# Designing a minibinder for a rhodanese-like protein

A histidine sits on a helix at the heart of this binding site, with phenylalanines and leucines to one side and an arginine-bearing loop to the other. The target is a rhodanese-like domain-containing protein from Verrucomicrobiales, and the binder is a 65-residue miniprotein.

Target sequence: MKIIALLLSPLLVTLPVKAEPGKTKTGAIVHLNAREAAQLLIDKDEKKRPLIIDIRTSAEFREGHLEGARQIDFLEDDFSAKIRKLDRTRAYLIHCRSGGRSSHSLALWKKLGFKKVYHLDGGILAWEKARQPVIISKPR

Starting binder: MNFEDYKDRPEVQALVEYVKEGGSPTAISAPIRAFYALADEARVPDTYEAFDEFWAQAEEYLEKQ

Here is the predicted structure of the unmutated complex.
């Protein structure tokens, strides 16, 4: 399937899938690499800093996560319901381990009318590869 | 994650059935969640590209049936 909107920067430099709507650069979805996400999270204007949503499992989250992240598990049946309860006027940075789960979630964020959603391309693996910090919040 | 190595897993069988029934590759559905759970269990990259390739292999498998 060739839904080729354009040239070099279809932001989802993805191979075509059959009917992958909603993963476009239009609207509220903005894709970031790890360095861009890190800069956004420390922006001098605190109002520009998104809330971090980590959609990995609880086990993955406990092994290490971005500071301040809230965990909402993509694999659980209540994922969509939990996303629906978020404040849609806030900016969010969403990520998973390597980008697949969070990419799949984008249609939901867009359908629900979120004002601004930043997608961390490559997930926490890319974040760690770029030597960005993680914390471990394992309970005692 | 190689389709042929995992085709007998219940997760993959469910995904194949979902494809056969005309399921959307962009929905958040139980078969698609099961693919990512399987990738996590196997400790393999679960990028969107990996999903897309696996989906195409499921389609190819169905065409040969």
């Amino acid at each position: 399937m060739k839904i080729i909107a354009l040239l070099l920067s279809p932001l989802l430099v993805t191979l075509p899938v059959k009917a992958e709507p909603g993963k476009t650069k239009t609207g509220a979805i903005v894709h970031l690499n790890a360095r861009e996400a890190a800069q956004l999270l420390i922006d001098k204007d605190e109002k520009k800093r998104p809330l971090i949503i980590d959609i990995r499992t609880s086990a993955e989250f406990r092994e290490g996560h971005l500071e301040g992240a809230r965990q909402i598990d993509f694999l659980e049946d209540d994922f969509s319901a939990k996303i629906r309860k978020l404040d849609r006027t806030r900016a969010y940075l969403i990520h998973c381990r390597s980008g697949g789960r969070s990419s799949h979630s984008l249609a939901l964020w867009k359908k629900l009318g979120f004002k601004k959603v930043y997608h961390l391309d490559g997930g926490i693996l890319a974040w760690e590869k770029a030597r960005q910090p993680v914390i471990i919040s394992k309970p005692r | 994650m190689n389709f042929e190595d995992y085709k007998d897993r219940p997760e993959v069988q469910a995904l194949v059935e979902y494809v056969k029934e005309g399921g959307s590759p962009t929905a958040i559905s139980a078969p698609i969640r099961a693919f990512y759970a399987l990738a996590d269990e196997a400790r393999v990259p679960d990028t969107y590209e990996a999903f897309d390739e696996f989906w195409a292999q499921a389609e190819e498998y169905l065409e040969k049936q």

Every structure and binding effect here comes from computation, not experiment. A script picks the edits and applies them to the template, the best design so far. Edited residues always belong to the binder, and residues numbered above 65, including that histidine, His104, always belong to the target.

Design 1. Alanine goes in place of Pro31, which has no steady target contact, and arginine in place of Tyr48, which rests against the target's Val17, Ser103 and His104. Computed binding goes down. Arg48 hydrogen-bonds to Ser103 and His104, but the binder shifts: Ile28 leaves Phe74 and Phe79, and Pro25 loses its backbone bond to His104. Those losses may outweigh the gains.

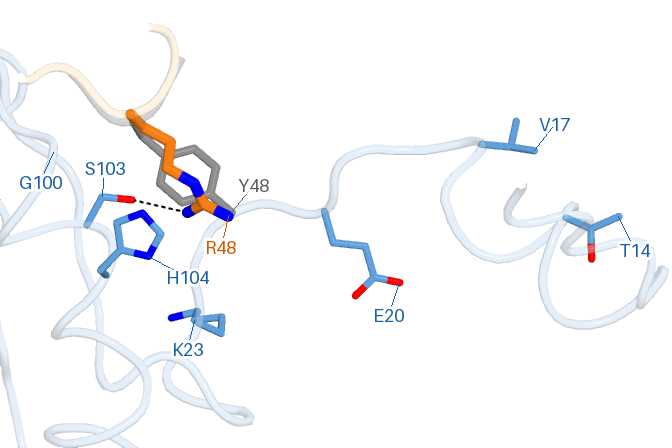
Arginine in place of Tyr48 near the target's Val17, Ser103 and His104, with the old side chain gray, the new one orange and target residues blue. The close-ups each come from a single predicted structure, whose polar contacts are dashed; the text follows the consensus of the predictions, so the two can differ.

Design 2. The edit is serine in place of Ala27, a loop residue that grazes His104. Computed binding holds about level, and the template stays. Serine also only grazes the histidine, suggesting that this side chain contributes little directly.

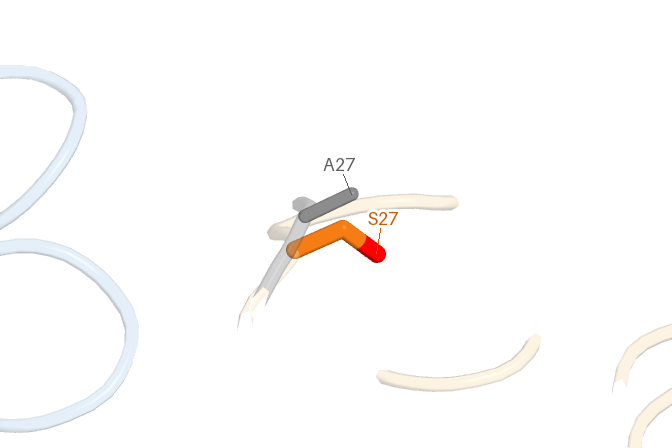
Serine in place of Ala27, with no target residue close enough to draw.

Design 3. This design has lysine in place of Arg43, arginine in place of Tyr48 and glutamine in place of Asp52. Arg43 has no steady partner, Tyr48 touches Ser103 and His104, and both Tyr48 and Asp52 meet the target's Val17. It performs much like the template in silico and is not adopted. Arg48 keeps only Ser103 and Gln52 has no lasting contact, so Val17 looks dispensable.

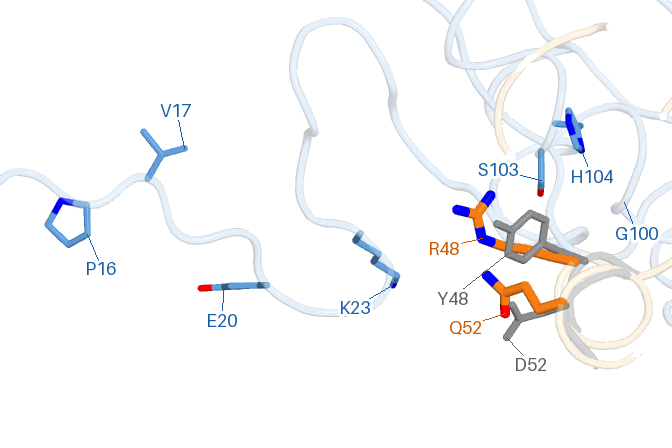
Arginine in place of Tyr48 and glutamine in place of Asp52, near the target's Val17, Ser103 and His104.

Design 4. Lysine goes in place of Ile28, which nestles among Phe74, Phe79, Ser105 and Leu108. The result is expected to be a far weaker binder, and it cannot be placed reliably on the target. A charged amine probably pays too much to shed its water in this mostly greasy pocket.

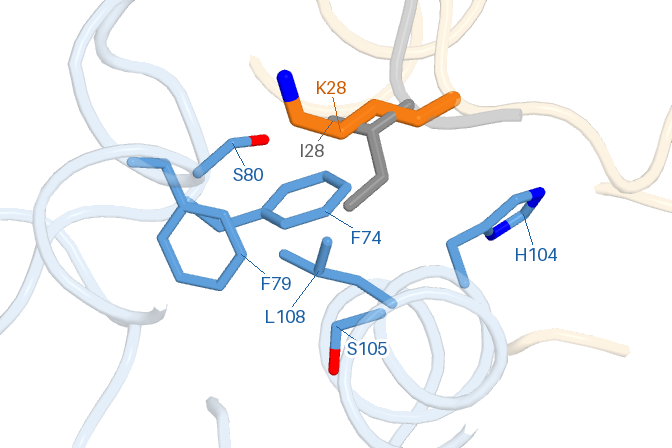
Lysine in place of Ile28, beside the target's Phe74, Phe79, Ser105 and Leu108.

Design 5. Here we have arginine in place of Tyr36, serine in place of Asp40 and lysine in place of Glu59. Tyr36 touches Phe74, Gly100, Arg101 and His104, hydrogen-bonding to His104 and the Gly100 backbone. Asp40 lies near the target's like-charged Glu60, and the binder's Glu59 has no steady contact. Computed binding falls sharply, leaving no trustworthy pose. Swapping a well-connected ring for a positive charge beside Arg101 is the likeliest cause, though it is not isolated.

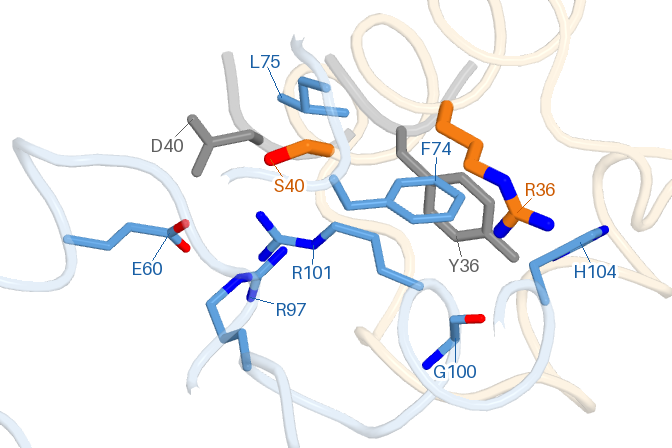
Arginine in place of Tyr36 and serine in place of Asp40, overlaid on the template's pose near the target's Glu60, Arg101 and His104.

Design 6. Alanine goes in place of Arg33, which lies across Phe74 and Leu75 and forms a salt bridge with Asp77. Proline goes in place of Val44, whose backbone bonds to Arg97. The pair badly underperforms in silico. Ala33 reaches only Leu75, Pro44 has no steady contact, and the binder's Asp46 loses its salt bridge to Arg97. Either edit could be responsible.

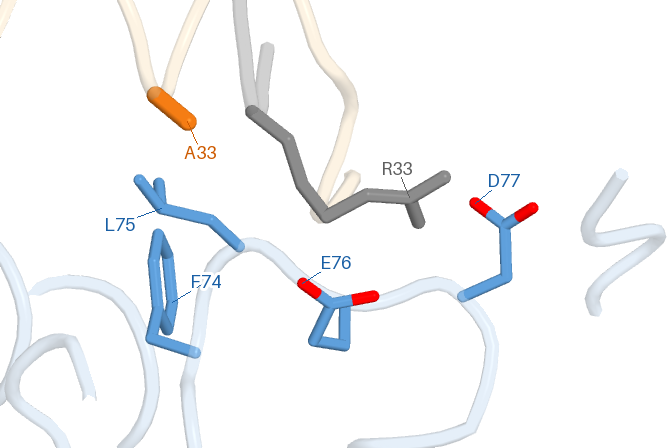
Alanine in place of Arg33, near the target's Phe74, Leu75 and Asp77.

Design 7. The edits are valine in place of Ile28 in the greasy pocket, alanine in place of Val44 by Arg97, and arginine in place of Tyr48 by Ser103 and His104. This design is expected to be a stronger binder and becomes the template. Val28 retains both phenylalanines, Ala44 skims Arg97, and Arg48 hydrogen-bonds to Ser103 while leaning on His104. Arg48 has now accompanied a loss, a tie and a gain, so the credit stays with the combination.

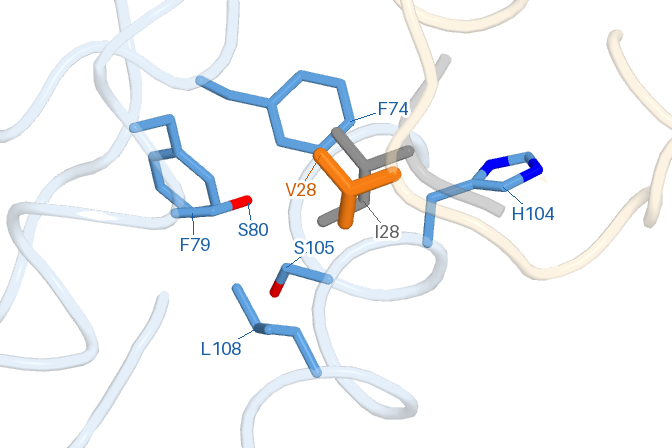
Valine in place of Ile28, among the target's Phe74, Phe79, Ser105 and Leu108.

Design 8. Aspartate goes in place of Thr26, which brushes His104 and Ala107. Computed binding goes up, and Asp26 joins the template. The contacts do not explain why: aspartate touches the same residues just as lightly, while the binder's Tyr36 gives up Phe74 and its bond to Gly100.

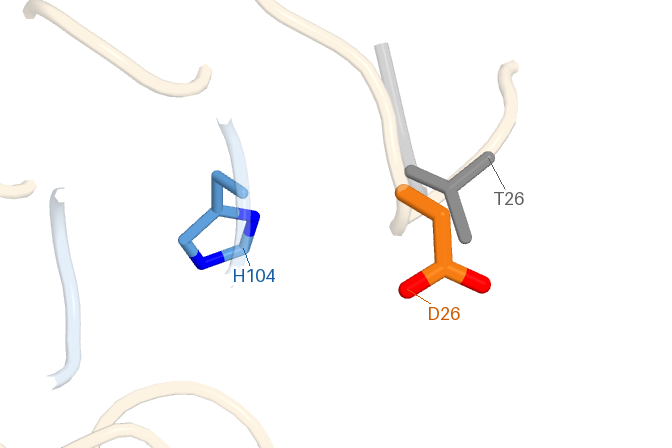
Aspartate in place of Thr26, near the target's His104.

Design 9. This one has phenylalanine in place of Arg33, the partner of Asp77; isoleucine in place of Thr47, whose backbone bonds to Ser98; and glutamate in place of Arg48, which bonds to Ser103. It is expected to be a much weaker binder, and its position on the target is uncertain. Phenylalanine cannot form a salt bridge and glutamate reverses a charge, but their effects cannot be separated from the isoleucine's.

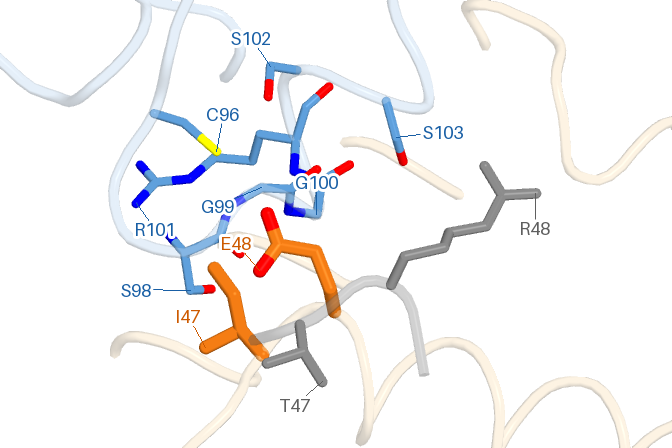
Glutamate in place of Arg48 and isoleucine in place of Thr47, overlaid on the template's pose near the target's Ser98, Gly100 and Ser103.

Design 10. Alanine goes in place of Glu21, a first-helix residue with no steady target contact. Computed binding is essentially unchanged, and the template stands. Alanine makes no contact either, so the interface probably has little use for this position.

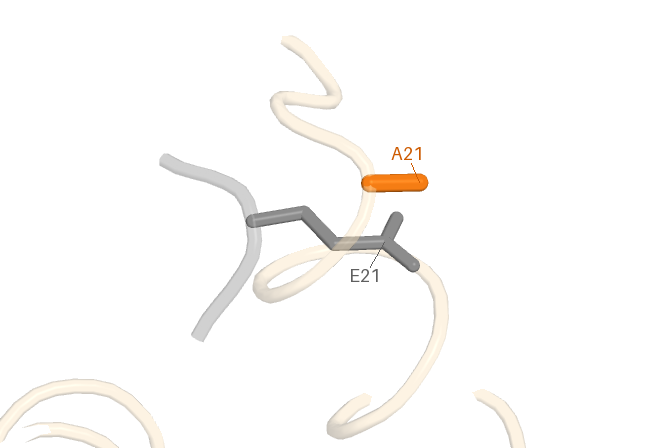
Alanine in place of Glu21, with no target residue within drawing range.

Design 11. Histidine goes in place of Ile32, which presses against His104, and glycine in place of Asp46, which forms salt bridges with Arg97 and Arg101 and hydrogen-bonds to Ser98. Computed binding drops steeply, and no dependable pose emerges. Glycine removes the charge that suits this basic loop, a plausible cause, although the more polar residue at 32 may also hurt.

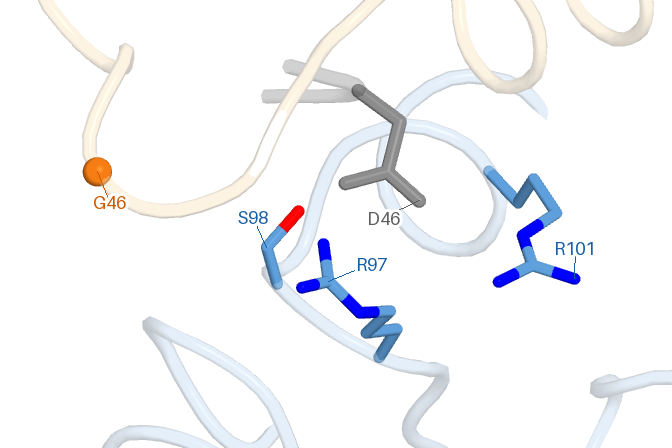
Glycine in place of Asp46, overlaid on the template's pose beside the target's Arg97, Ser98 and Arg101.

Design 12. The edits are histidine in place of Arg48, which contacts Ser103 and His104, and tyrosine in place of Phe51, which rests on His104. In silico, the design underperforms by a wide margin. Tyr51 keeps its contact, but His48 only skims Gly100 and Ser103, and the binder's Asp46 and Thr47 lose backbone bonds to Ser98. Histidine's shorter reach, the added hydroxyl or both may unsettle this edge.

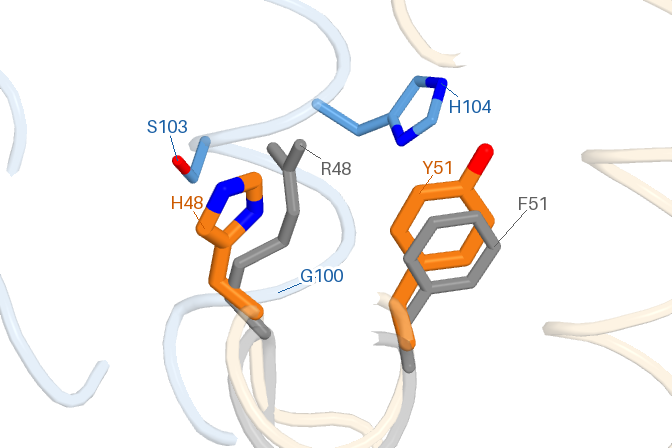
Histidine in place of Arg48 and tyrosine in place of Phe51, near the target's Gly100, Ser103 and His104.

Design 13. Serine goes in place of Ala27, which grazes His104, and alanine in place of Pro31, which has no steady partner. The design outperforms the template in silico, and both edits carry forward. Contacts are unchanged and offer no explanation. Each edit appeared earlier without a gain, so the benefit may depend on their pairing or on the newer template.

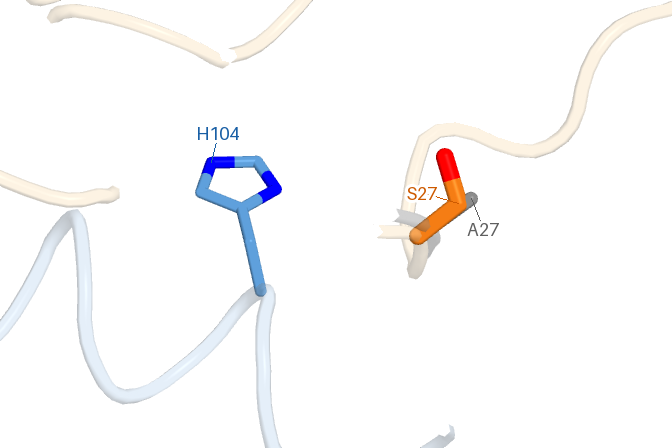
Serine in place of Ala27, near the target's His104.

Design 14. The edit is glutamine in place of Phe51, whose ring lies against His104. This design is expected to be a far weaker binder, with no convincing placement on the target. A flexible polar side chain probably cannot supply the same nonpolar surface, whether for the histidine or for the binder's own fold.

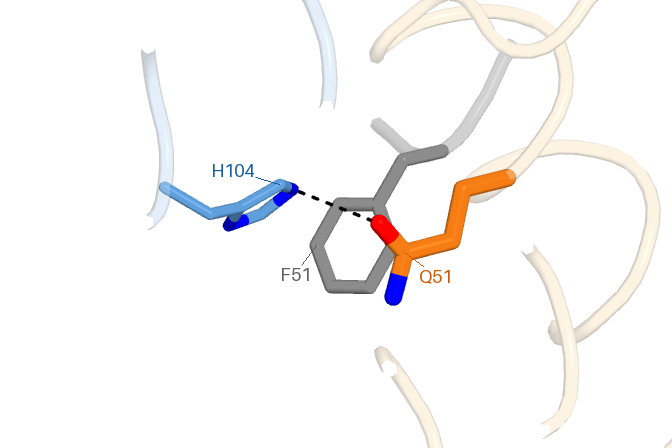
Glutamine in place of Phe51, beside the target's His104.

Design 15. Valine goes in place of Ile32, against His104, and isoleucine in place of Thr47, now in light contact with Ser98 and Gly100. Computed binding goes down a long way. Val32 still meets His104 and Ile47 presses on Gly100, but the binder's Asp46 loses Arg97 and Pro25 loses His104. Modest changes in shape may be enough to disturb neighboring bonds.

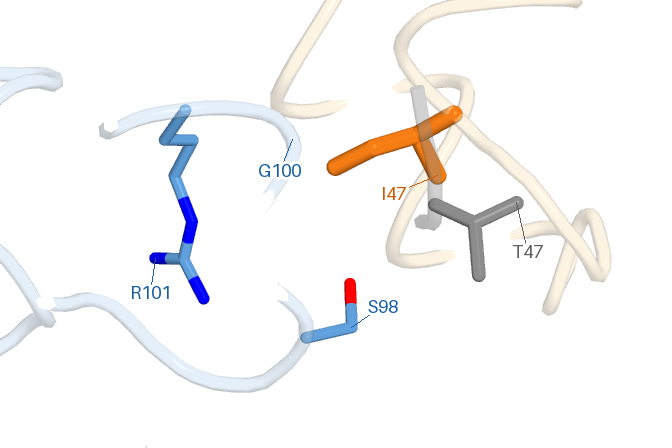
Isoleucine in place of Thr47, near the target's Ser98, Gly100 and Arg101.

Design 16. This design has threonine in place of Ile32, on His104; serine in place of Arg33, on Phe74, Leu75 and Asp77; and glutamate in place of Ala37, which brushes Leu75. It heavily underperforms in silico. Glu37 settles against Leu75, but Thr32 and Ser33 hardly reach the target, and the Asp77 salt bridge is gone. The shorter side chains likely leave this face poorly filled.

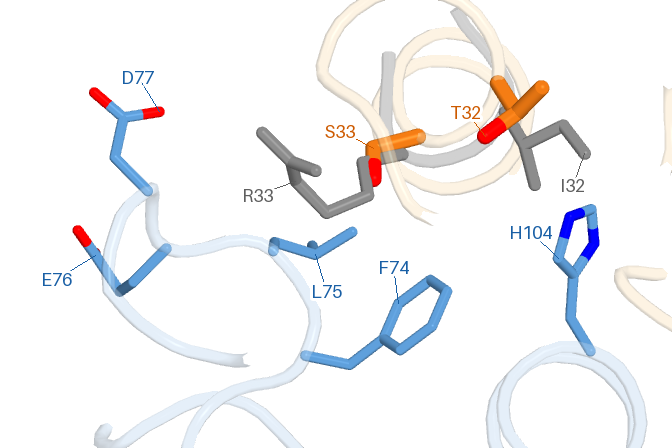
Serine in place of Arg33 and threonine in place of Ile32, near the target's Phe74, Leu75, Asp77 and His104.

Design 17. Threonine goes in place of Ser27, at the fringe of His104, and serine in place of Val28, which now touches Phe74, Phe79, Ser105 and Leu108. Computed binding goes down. Thr27 gains a backbone bond to His104 and Ser28 bonds to Ser80, but of the old pocket contacts only Phe74 remains. The hydrogen bonds seem not to repay the lost nonpolar contact.

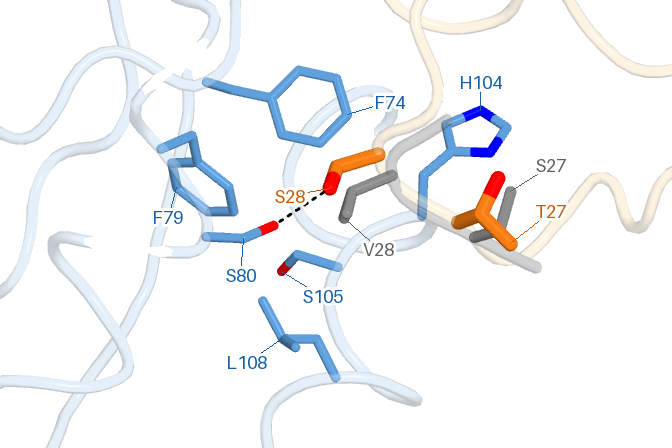
Serine in place of Val28 and threonine in place of Ser27, near the target's Phe74, Phe79, Ser80 and His104.

Design 18. The edits are leucine in place of Val28 in the pocket, histidine in place of Thr47 near Ser98 and Gly100, and tyrosine in place of Phe51 on His104. A much weaker binder is expected, and the pose is unresolved. Leucine may have the wrong shape, but the other two positions have also been edited only in losing designs, so the cause stays open.

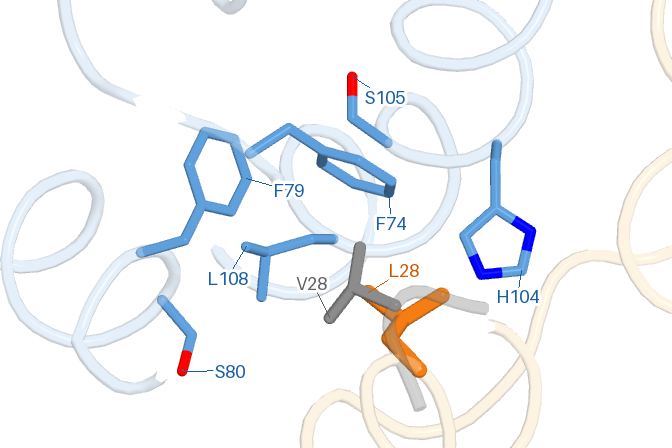
Leucine in place of Val28, among the target's Phe74, Phe79, Ser105 and Leu108.

The best overall is design 13, which carries Asp26, Ser27, Val28, Ala31, Ala44 and Arg48. It is expected to be a far stronger binder than the start, and its interface is predicted with confidence.

Final binder: MNFEDYKDRPEVQALVEYVKEGGSPDSVSAAIRAFYALADEARAPDTREAFDEFWAQAEEYLEKQ

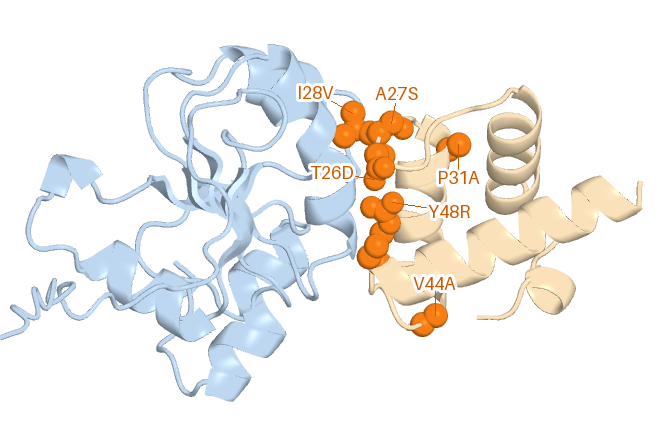
The final complex, with the target pale blue, the binder pale orange and side chains that differ from the start as orange spheres.

The predictions favor a binder that surrounds the target's His104: nonpolar Ile32 and Phe51 against it, hydrogen bonds from Tyr36 and the Pro25 backbone, and Arg48 alongside, reaching Ser103. The pocket of Phe74, Phe79 and Leu108 suits valine or isoleucine at binder position 28. Complementary charges hold the flanks, with the binder's Arg33 facing Asp77 and its Asp46 facing Arg97 and Arg101. Aspartate at 26 is also favored, for reasons the contacts leave unclear.

The clearest things to avoid, by these predictions, are lysine at 28 and glutamine at 51, each very costly on its own. Every design that replaces Ile32, Arg33, Tyr36, Asp46 or Thr47 also has much lower computed binding, although those edits always come with others.